Engineer: The target is a winged helix-turn-helix domain-containing protein from Methanobrevibacter, possibly just one domain of it: MANKIQKKAKKCIKKIRLNKLINRHQQKADVLKKLFFIRFLYNGKTVDEAVELMEIALSTGHRWLDEWNEGGYENLYPKIQKWWA

The starting antibody Fv, numbered sequentially along each chain, is: VH: QVQLVQSGAEVKKPGSSVKVSCKASGGTSEFTIDGWVRQAPGQGLEWVGSVVSFIDFDNYARKFQGRVTITADKSSNIAYMELTSLRFEDTAVYYCARWYFGFGPPGSGSGGGDMVVWGQGTTVTVSS VL: QSALTQPPSASGSPGQSVTISCTGTYNDGRRYLFVSWYQQHAGKVPKLMIFEDSNRASGVPDRFSGSKSGNTASLTVSGLQAEDEADYYCSSLDIKNLHWVFGGGTKLTVL

Structure prediction before any mutation:
């Protein structure tokens, strides 16, 4: 998977660093949201029901389920972080 | 048989800080959310913040943002809540609570459903 | 504003059913999700009774039931017993902000 948003923003060093911190925090929040989504499915919700409850697009829900089925919890992390770590 | 044991009662002056610890024993620290909830005398429960140590994520109620820091040490299985710039209205019992984030089907013994364990509470009294 | 509203009190006689409501709206109109219910006896720590709207926690009698319709969640206690006298709190997750919120609590009195 190529990440189209792998770029070094050059606008302002302090602003760029702040934006990176915000993005990392949001990525962690997204992992937690994915875990809640998967738990809805284990509790008997359909993908359609779970995406409605989570207020996400149906395609996003199917992508999160695919990520889980292919590699479990470890596969929910953004690939960008694994690559740059 | 997970137990959460909190540090002892504190008496603090306005403007100072308090740091309450919460040690978990008898269980795993994997897939846990460690939350902090307070209860002022005669009042209801109020969420302060949480830390999700397995993803290094922390979040706080807006009213405490800037004054509270919640951390967890995965190696010692201890979580901490530090509240600064204490006011008289911060007098409360502070509870830690741990949510075990189950992934299996509900009722499957080791995998499904939520389990919430509460600490015994730590009384923080802010008094001049 | 992310408050969950509960009646401050509720009461019933032994054997009756009592329903405690928990109603809330997000400032942006989103619903509260993942409603849980906690029981707290005087001087005791809270105990989880219901999670994810309607699932009973381990060891909770089936006379406690949870439901949710629209922006209102309900805890129903049927076959009311003296030991059910306690404070009851709903709690919910604002999934957008990952903030947990508690309702103001309901003191349930058994007459």
């Amino acid at each position: 998977m190529a990440n189209k948003i792998q770029k070094k923003a050059k606008k302002c060093i302090k602003k760029i660093r702040l934006n990176k911190l915000i993005n990392r925090h949001q990525q962690k929040a997204d992992v937690l949201k994915k875990l809640f989504f998967i738990r809805f499915l284990y509790n008997g919700k359909t993908v359609d029901e779970a995406v409605e409850l989570m207020e996400i697009a149906l395609s996003t829900g199917h992508r999160w389920l695919d990520e889980w089925n292919e590699g479990g919890y470890e596969n929910l992390y953004p690939k960008i972080q694994k690559w740059w770590a | 048989q997970v137990q959460l044991v909190q540090s002892g009662a504190e008496v603090k002056k306005p403007g100072s800080s308090v740091k309450v610890s919460c040690k978990a024993s008898g269980g795993t620290s994997e897939f846990t959310i460690d939350g902090w909830v307070r209860q002022a005398p005669g009042q209801g429960l109020e969420w302060v913040g949480s830390v999700v140590s397995f993803i290094d994520f922390d979040n706080y109620a807006r009213k405490f943002q800037g004054r509270v820091t919640i951390t967890a040490d995965k190696s010692s299985n201890i979580a901490y809540m530090e509240l600064t710039s204490l006011r008289f209205e911060d007098t409360a019992v502070y509870y830690c609570a741990r949510w075990y984030f189950g992934f299996g089907p509900p009722g499957s013994g080791s995998g499904g459903g939520d389990m919430v364990v509460w600490g015994q509470g730590t009384t923080v009294t802010v008094s001049s | 504003q992310s408050a969950l509203t509960q009646p401050p009190s509720a009461s019933g006689s032994p054997g009756q059913s009592v329903t405690i409501s928990c109603t809330g709206t997000y400032n942006d109109g989103r619903r509260y999700l993942f409603v849980s219910w906690y029981q707290q006896h005087a001087g005791k720590v809270p105990k989880l009774m219901i999670f994810e709207d309607s699932n009973r926690a381990s060891g909770v009698p089936d006379r406690f039931s949870g439901s949710k319709s629209g922006n209102t969640a309900s805890l129903t206690v049927s076959g009311l017993q003296a030991e059910d006298e306690a404070d009851y709190y709903c709690s919910s997750l604002d999934i957008k902000n990952l903030h947990w919120v508690f309702g103001g609590g309901t003191k349930l009195t058994v007459l």

How does it sit?

Analyst: The structures are predicted, and every binding outcome is computed from them rather than measured. VH Phe54, Ile55, Phe57, Phe101 and Phe103, with VL Phe34, Leu93 and Leu98, cover a hydrophobic helical surface around target Leu32, Leu35 and Phe36. VH Asp56 forms a salt bridge with target Lys28, while VH Asp114 and VL Glu52 pair with target Arg39.

Engineer: What does VH F101L do?

Analyst: The modelled interaction gets stronger, making this the parent sequence. In CDR-H3, phenylalanine touches target Leu35, Phe36 and Arg39, whereas leucine keeps only Phe36. VL Ile95 and Trp100 now reach that ring too, so the smaller residue may let its neighbours settle closer.

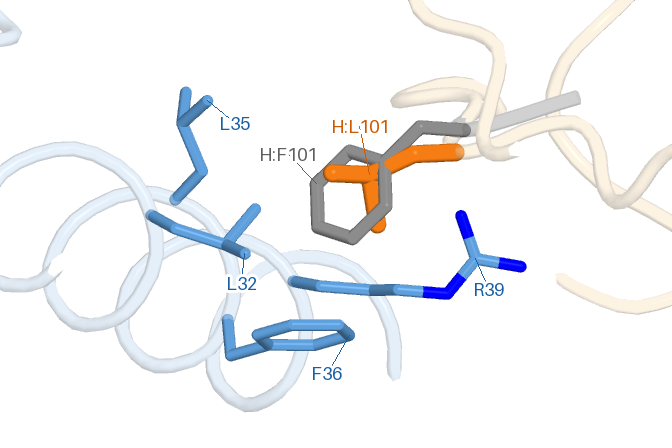
VH F101L beside target Leu32, Leu35, Phe36 and Arg39, with the old side chain gray, the new orange and the target blue. Only one of the repeated predictions is pictured each time, with dashes for its possible hydrogen bonds; some don't hold up in repeat predictions, and the text doesn't count them.

Engineer: And VH P106A with VL G29K?

Analyst: Predicted binding holds level, so the parent sequence stays. Proline only grazes target Tyr42, and neither new residue makes a lasting contact.

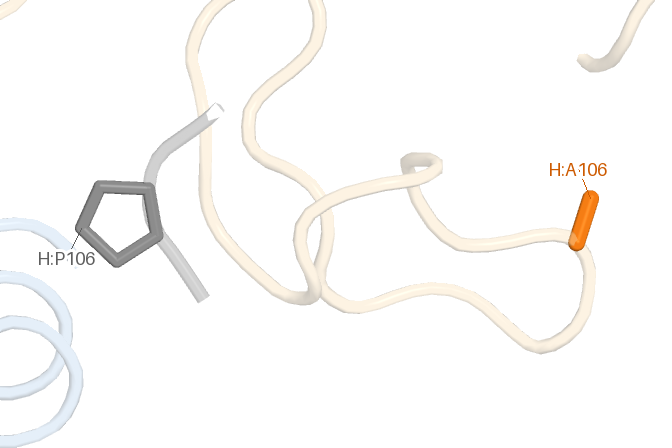
VH P106A, with the old binder overlaid on the new pose.

Engineer: What about VH Y100D and G102E with VL G29L?

Analyst: This step weakens the modelled interaction and is dropped. VH Glu102 gains a backbone hydrogen bond to target Arg39, but VH Asp100 only brushes it and VL Leu29 stays clear. The cost may lie elsewhere: VL Ile95 leaves target Phe36, and VL Lys96 loses its backbone bond to target Lys33.

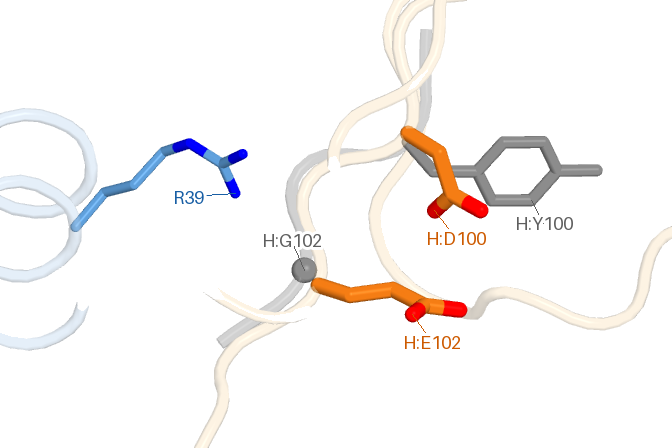
VH G102E and Y100D beside target Arg39.

Engineer: And VH Y100H and G102D with VL F34L?

Analyst: There is no appreciable predicted change, and none is kept. VL residue 34 retains target Phe40 but trades Phe36 and Arg39 for Leu53. The VH replacements hardly engage the target.

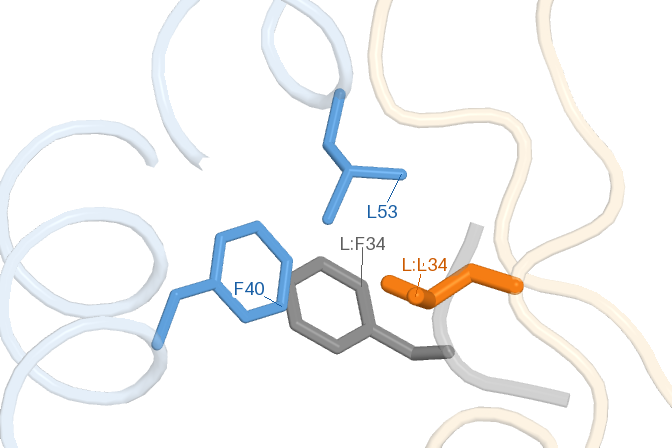
VL F34L near target Phe40 and Leu53, with the old binder overlaid on the new pose.

Engineer: How do VH G104L and VL L33V fare?

Analyst: They strengthen the modelled interaction and join the parent sequence. Where glycine skims target Tyr42, VH Leu104 rests against target Leu35 and Trp68. VL Val33 keeps target Phe40 and releases Leu53. Added hydrophobic burial could explain the gain, though neither substitution is isolated.

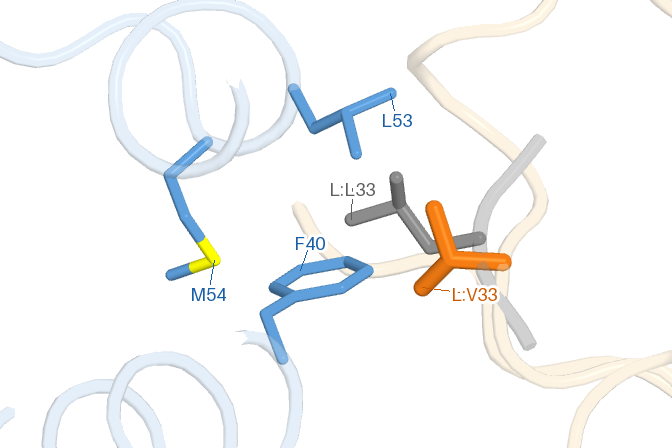
VL L33V beside target Phe40, Leu53 and Met54.

Engineer: What about VL R30G?

Analyst: Modelled strength is much the same, so arginine stays. Neither side of this CDR-L1 exchange holds a steady target contact.

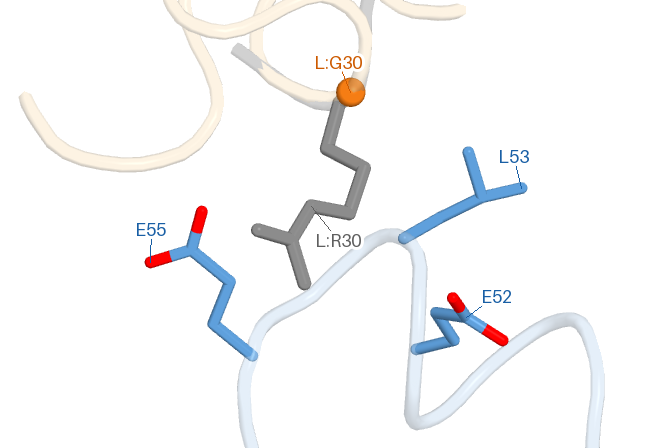
VL R30G near target Glu52, Leu53 and Glu55.

Engineer: And VL I95Y?

Analyst: The modelled interaction gets weaker, so isoleucine remains. Tyrosine keeps target Phe36 and Met54 and adds Phe40, but VL Phe34 loses target Phe36 and Arg39. The larger CDR-L3 ring may crowd its neighbour.

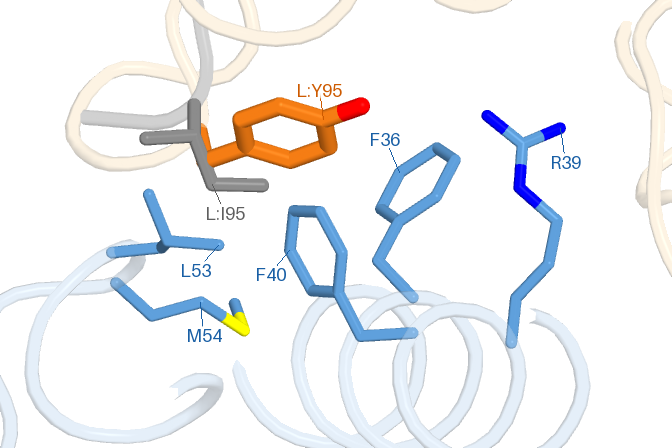
VL I95Y among target Phe36, Arg39, Phe40, Leu53 and Met54.

Engineer: What follows from VH F103W with VL L93Y?

Analyst: A far weaker modelled interaction, and both are discarded. VH residue 103 keeps target Leu35, Arg39, Tyr42 and Trp68 but loses Ile38. VL residue 93 still meets target Phe36, while VL Trp100 no longer does. Extra bulk may fit poorly, although these modest losses hardly explain the drop's size.

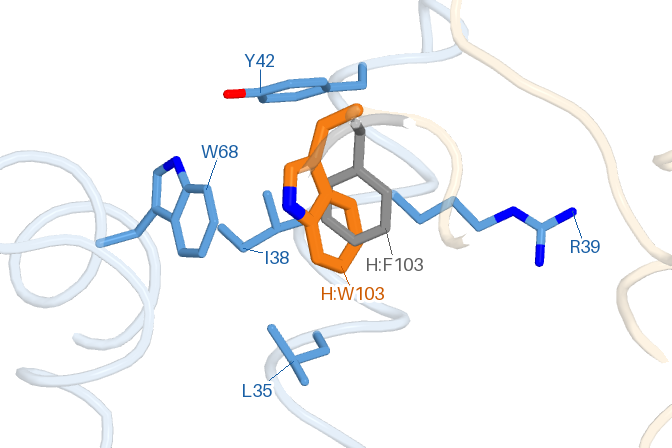
VH F103W among target Leu35, Ile38, Arg39, Tyr42 and Trp68.

Engineer: And VH F57W with VL D28S and R30L?

Analyst: Predicted binding is about even, leaving the parent sequence unchanged. Tryptophan covers target His25, Lys28, Ala29 and Leu32 as phenylalanine does, adding hydrogen bonds to His25 without evident net benefit. Both VL positions remain disengaged.

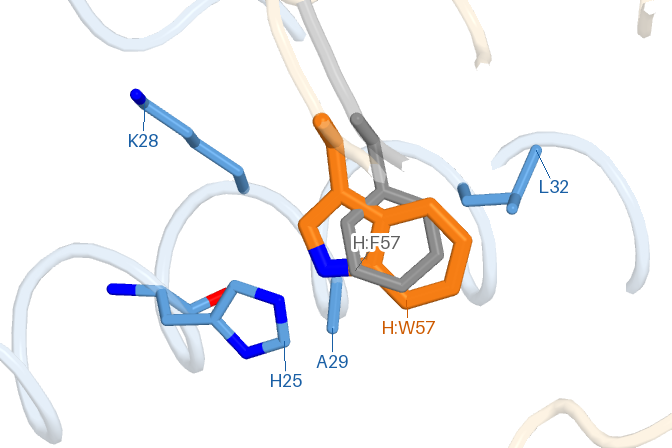
VH F57W beside target His25, Lys28, Ala29 and Leu32.

Engineer: What about VH L104T with VL R30G and L93I?

Analyst: The modelled interaction holds steady, and the step is not kept. Threonine gives up target Leu35 and Trp68, VL residue 93 keeps target Phe36, and VL residue 30 stays clear. VH Leu101 picks up target Leu35 and Phe36, perhaps compensating, so the packing of VH Leu104 looks dispensable.

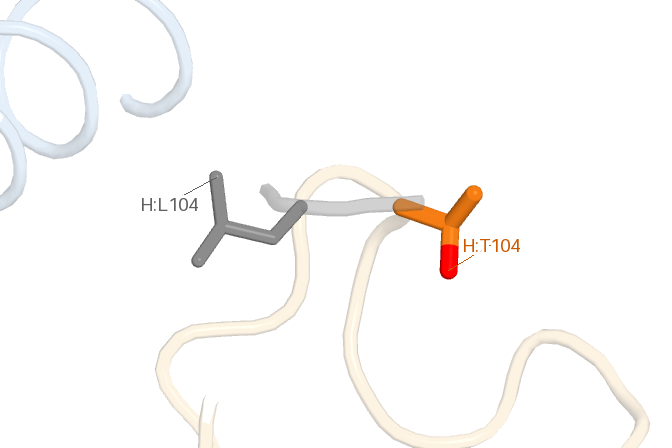
VH L104T, with the old binder overlaid on the new pose.

Engineer: And VH D58A with VL L93N and I95Q?

Analyst: Predicted binding is far weaker, so these are rejected. No reliable pose emerges. In the parent sequence, both VL residues touch target Phe36, and VL Ile95 also meets target Met54. Polar amides probably suit that greasy patch poorly, though losing VH Asp58 near target His25 may contribute.

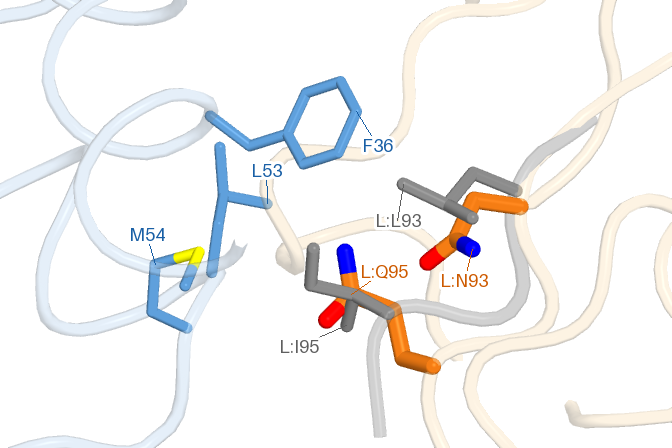
VL I95Q and L93N near target Phe36, Leu53 and Met54, with the variant overlaid on the earlier pose.

Engineer: How about VH F57L with VL E52R?

Analyst: The modelled interaction gets much weaker, and neither carries forward. Leucine keeps phenylalanine's partners. In CDR-L2, however, arginine loses glutamate's salt bridge to target Arg39 and hydrogen bond to target Asn43, and brings positive charges together. Repulsion is the likelier cause, though it is not isolated.

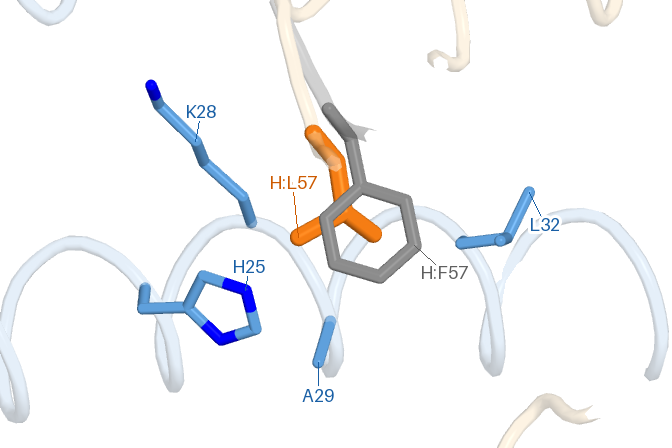
VH F57L beside target His25, Lys28, Ala29 and Leu32.

Engineer: And VH W99Y with VH G107S?

Analyst: Together they give a stronger modelled interaction and a new parent sequence. Tyrosine reaches target Phe36, which tryptophan does not, while VH residue 107 remains uninvolved. VH Leu101 gains target Leu35 and Phe36. This repacking may outweigh the lost salt bridge between VH Asp114 and target Arg39.

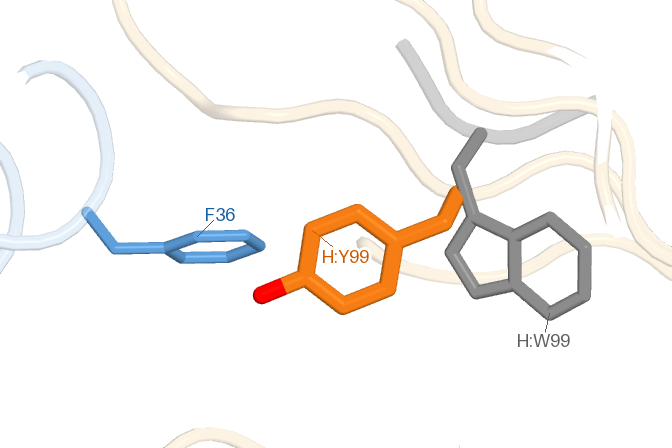
VH W99Y beside target Phe36.

Engineer: What do VH E30K and V52T do?

Analyst: They leave predicted strength about level and are set aside. VH residue 30 stays off the target, and VH residue 52 only brushes target Leu32 either way. VH Asp58 gains a hydrogen bond to target His25, while VH Asp56 loses its salt bridge.

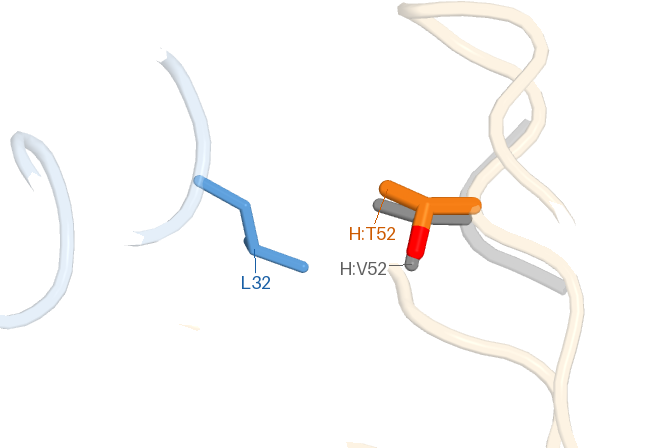
VH V52T beside target Leu32.

Engineer: And VH F57A, G102N and F103Y?

Analyst: The modelled interaction weakens sharply, so the parent sequence stands. Without a trustworthy pose, the new contacts are unknown. Alanine removes the ring covering target Ala29 and Leu32, asparagine replaces a glycine whose backbone bonds to target Arg39, and tyrosine adds a hydroxyl to a largely hydrophobic site. Any could contribute.

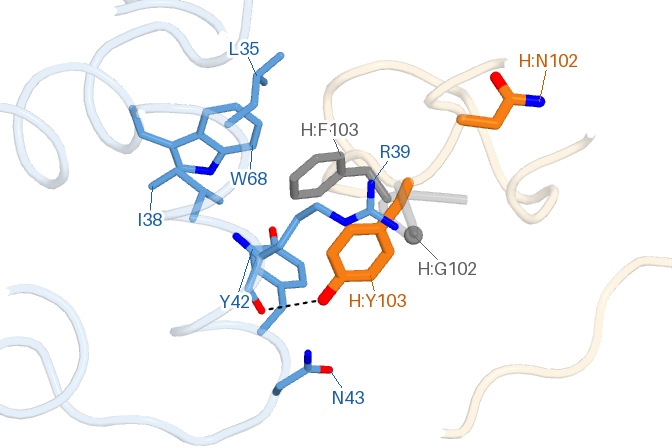
VH F103Y and G102N near target Leu35, Ile38, Arg39, Tyr42, Asn43 and Trp68.

Engineer: What about VH D114N with VL R30E and F34M?

Analyst: The modelled interaction gets stronger, and all enter the parent sequence. VH residue 114 and VL residue 30 lack steady contacts before and after. Flexible methionine keeps target Phe36 and Phe40 but releases Arg39, which gains a hydrogen bond from the VH Leu101 backbone. VL Arg31 also gains one to the backbone of target Glu52. The benefit may be indirect, and no single substitution can claim it.

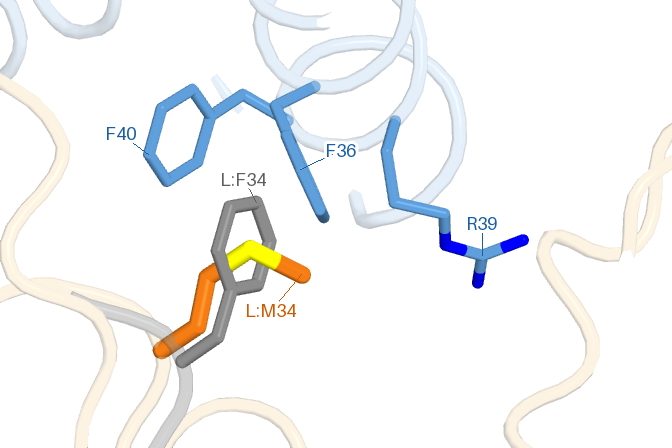
VL F34M beside target Phe36, Arg39 and Phe40.

Engineer: And VH T32V with VL R31G and L98G?

Analyst: Predicted binding becomes far weaker, and the step is dropped. The pose is uncertain, but the glycines remove well-connected side chains: VL Arg31 lies against target Leu53 and pairs with Glu55, while VL Leu98 contacts target Ala29, Leu32, Lys33 and Phe36. Those losses probably matter more than changing VH Thr32, which has no stable partner.

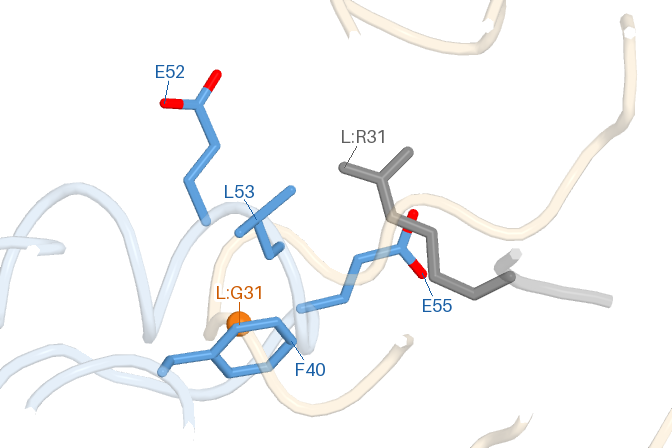
VL R31G near target Phe40, Glu52, Leu53 and Glu55, with the variant overlaid on the earlier pose.

Engineer: Which design comes out best?

Analyst: The one carrying VH W99Y, F101L, G104L, G107S and D114N with VL R30E, L33V and F34M. Its modelled interaction is far stronger than the starting design's, and its sequence is: VH: QVQLVQSGAEVKKPGSSVKVSCKASGGTSEFTIDGWVRQAPGQGLEWVGSVVSFIDFDNYARKFQGRVTITADKSSNIAYMELTSLRFEDTAVYYCARYYLGFLPPSSGSGGGNMVVWGQGTTVTVSS VL: QSALTQPPSASGSPGQSVTISCTGTYNDGERYVMVSWYQQHAGKVPKLMIFEDSNRASGVPDRFSGSKSGNTASLTVSGLQAEDEADYYCSSLDIKNLHWVFGGGTKLTVL

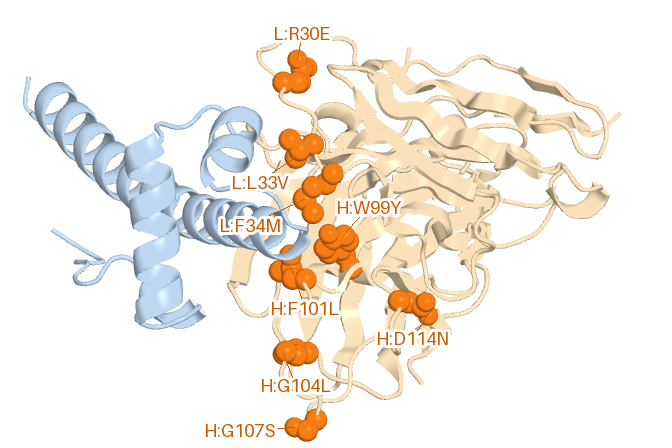
The final complex, with the target pale blue, the binder pale orange and side chains that differ from the start as orange spheres.

Engineer: What does this target want from a binder?

Analyst: The predictions favor moderately sized hydrophobic side chains around target Phe36: VH Leu101 and VL Met34, Leu93, Ile95 and Leu98. Rings suit the flanking sites, with VH Phe57 against target Ala29 and Leu32, and VH Phe103 against target Leu35, Ile38, Tyr42 and Trp68. VH Tyr99 and Leu104 arrive in favorable steps but are not steady contacts in the final complex.

They also favor complementary charges: VH Asp56 for target Lys28, VL Glu52 for target Arg39, and VL Arg31 and Lys96 for target Glu55. Though mostly drawn from combined substitutions, the patterns to avoid are bulkier or polar residues at VL 93, VL 95 and VH 103, positive charge facing target Arg39, and stripping the side chains from VH 57, VL 31 or VL 98.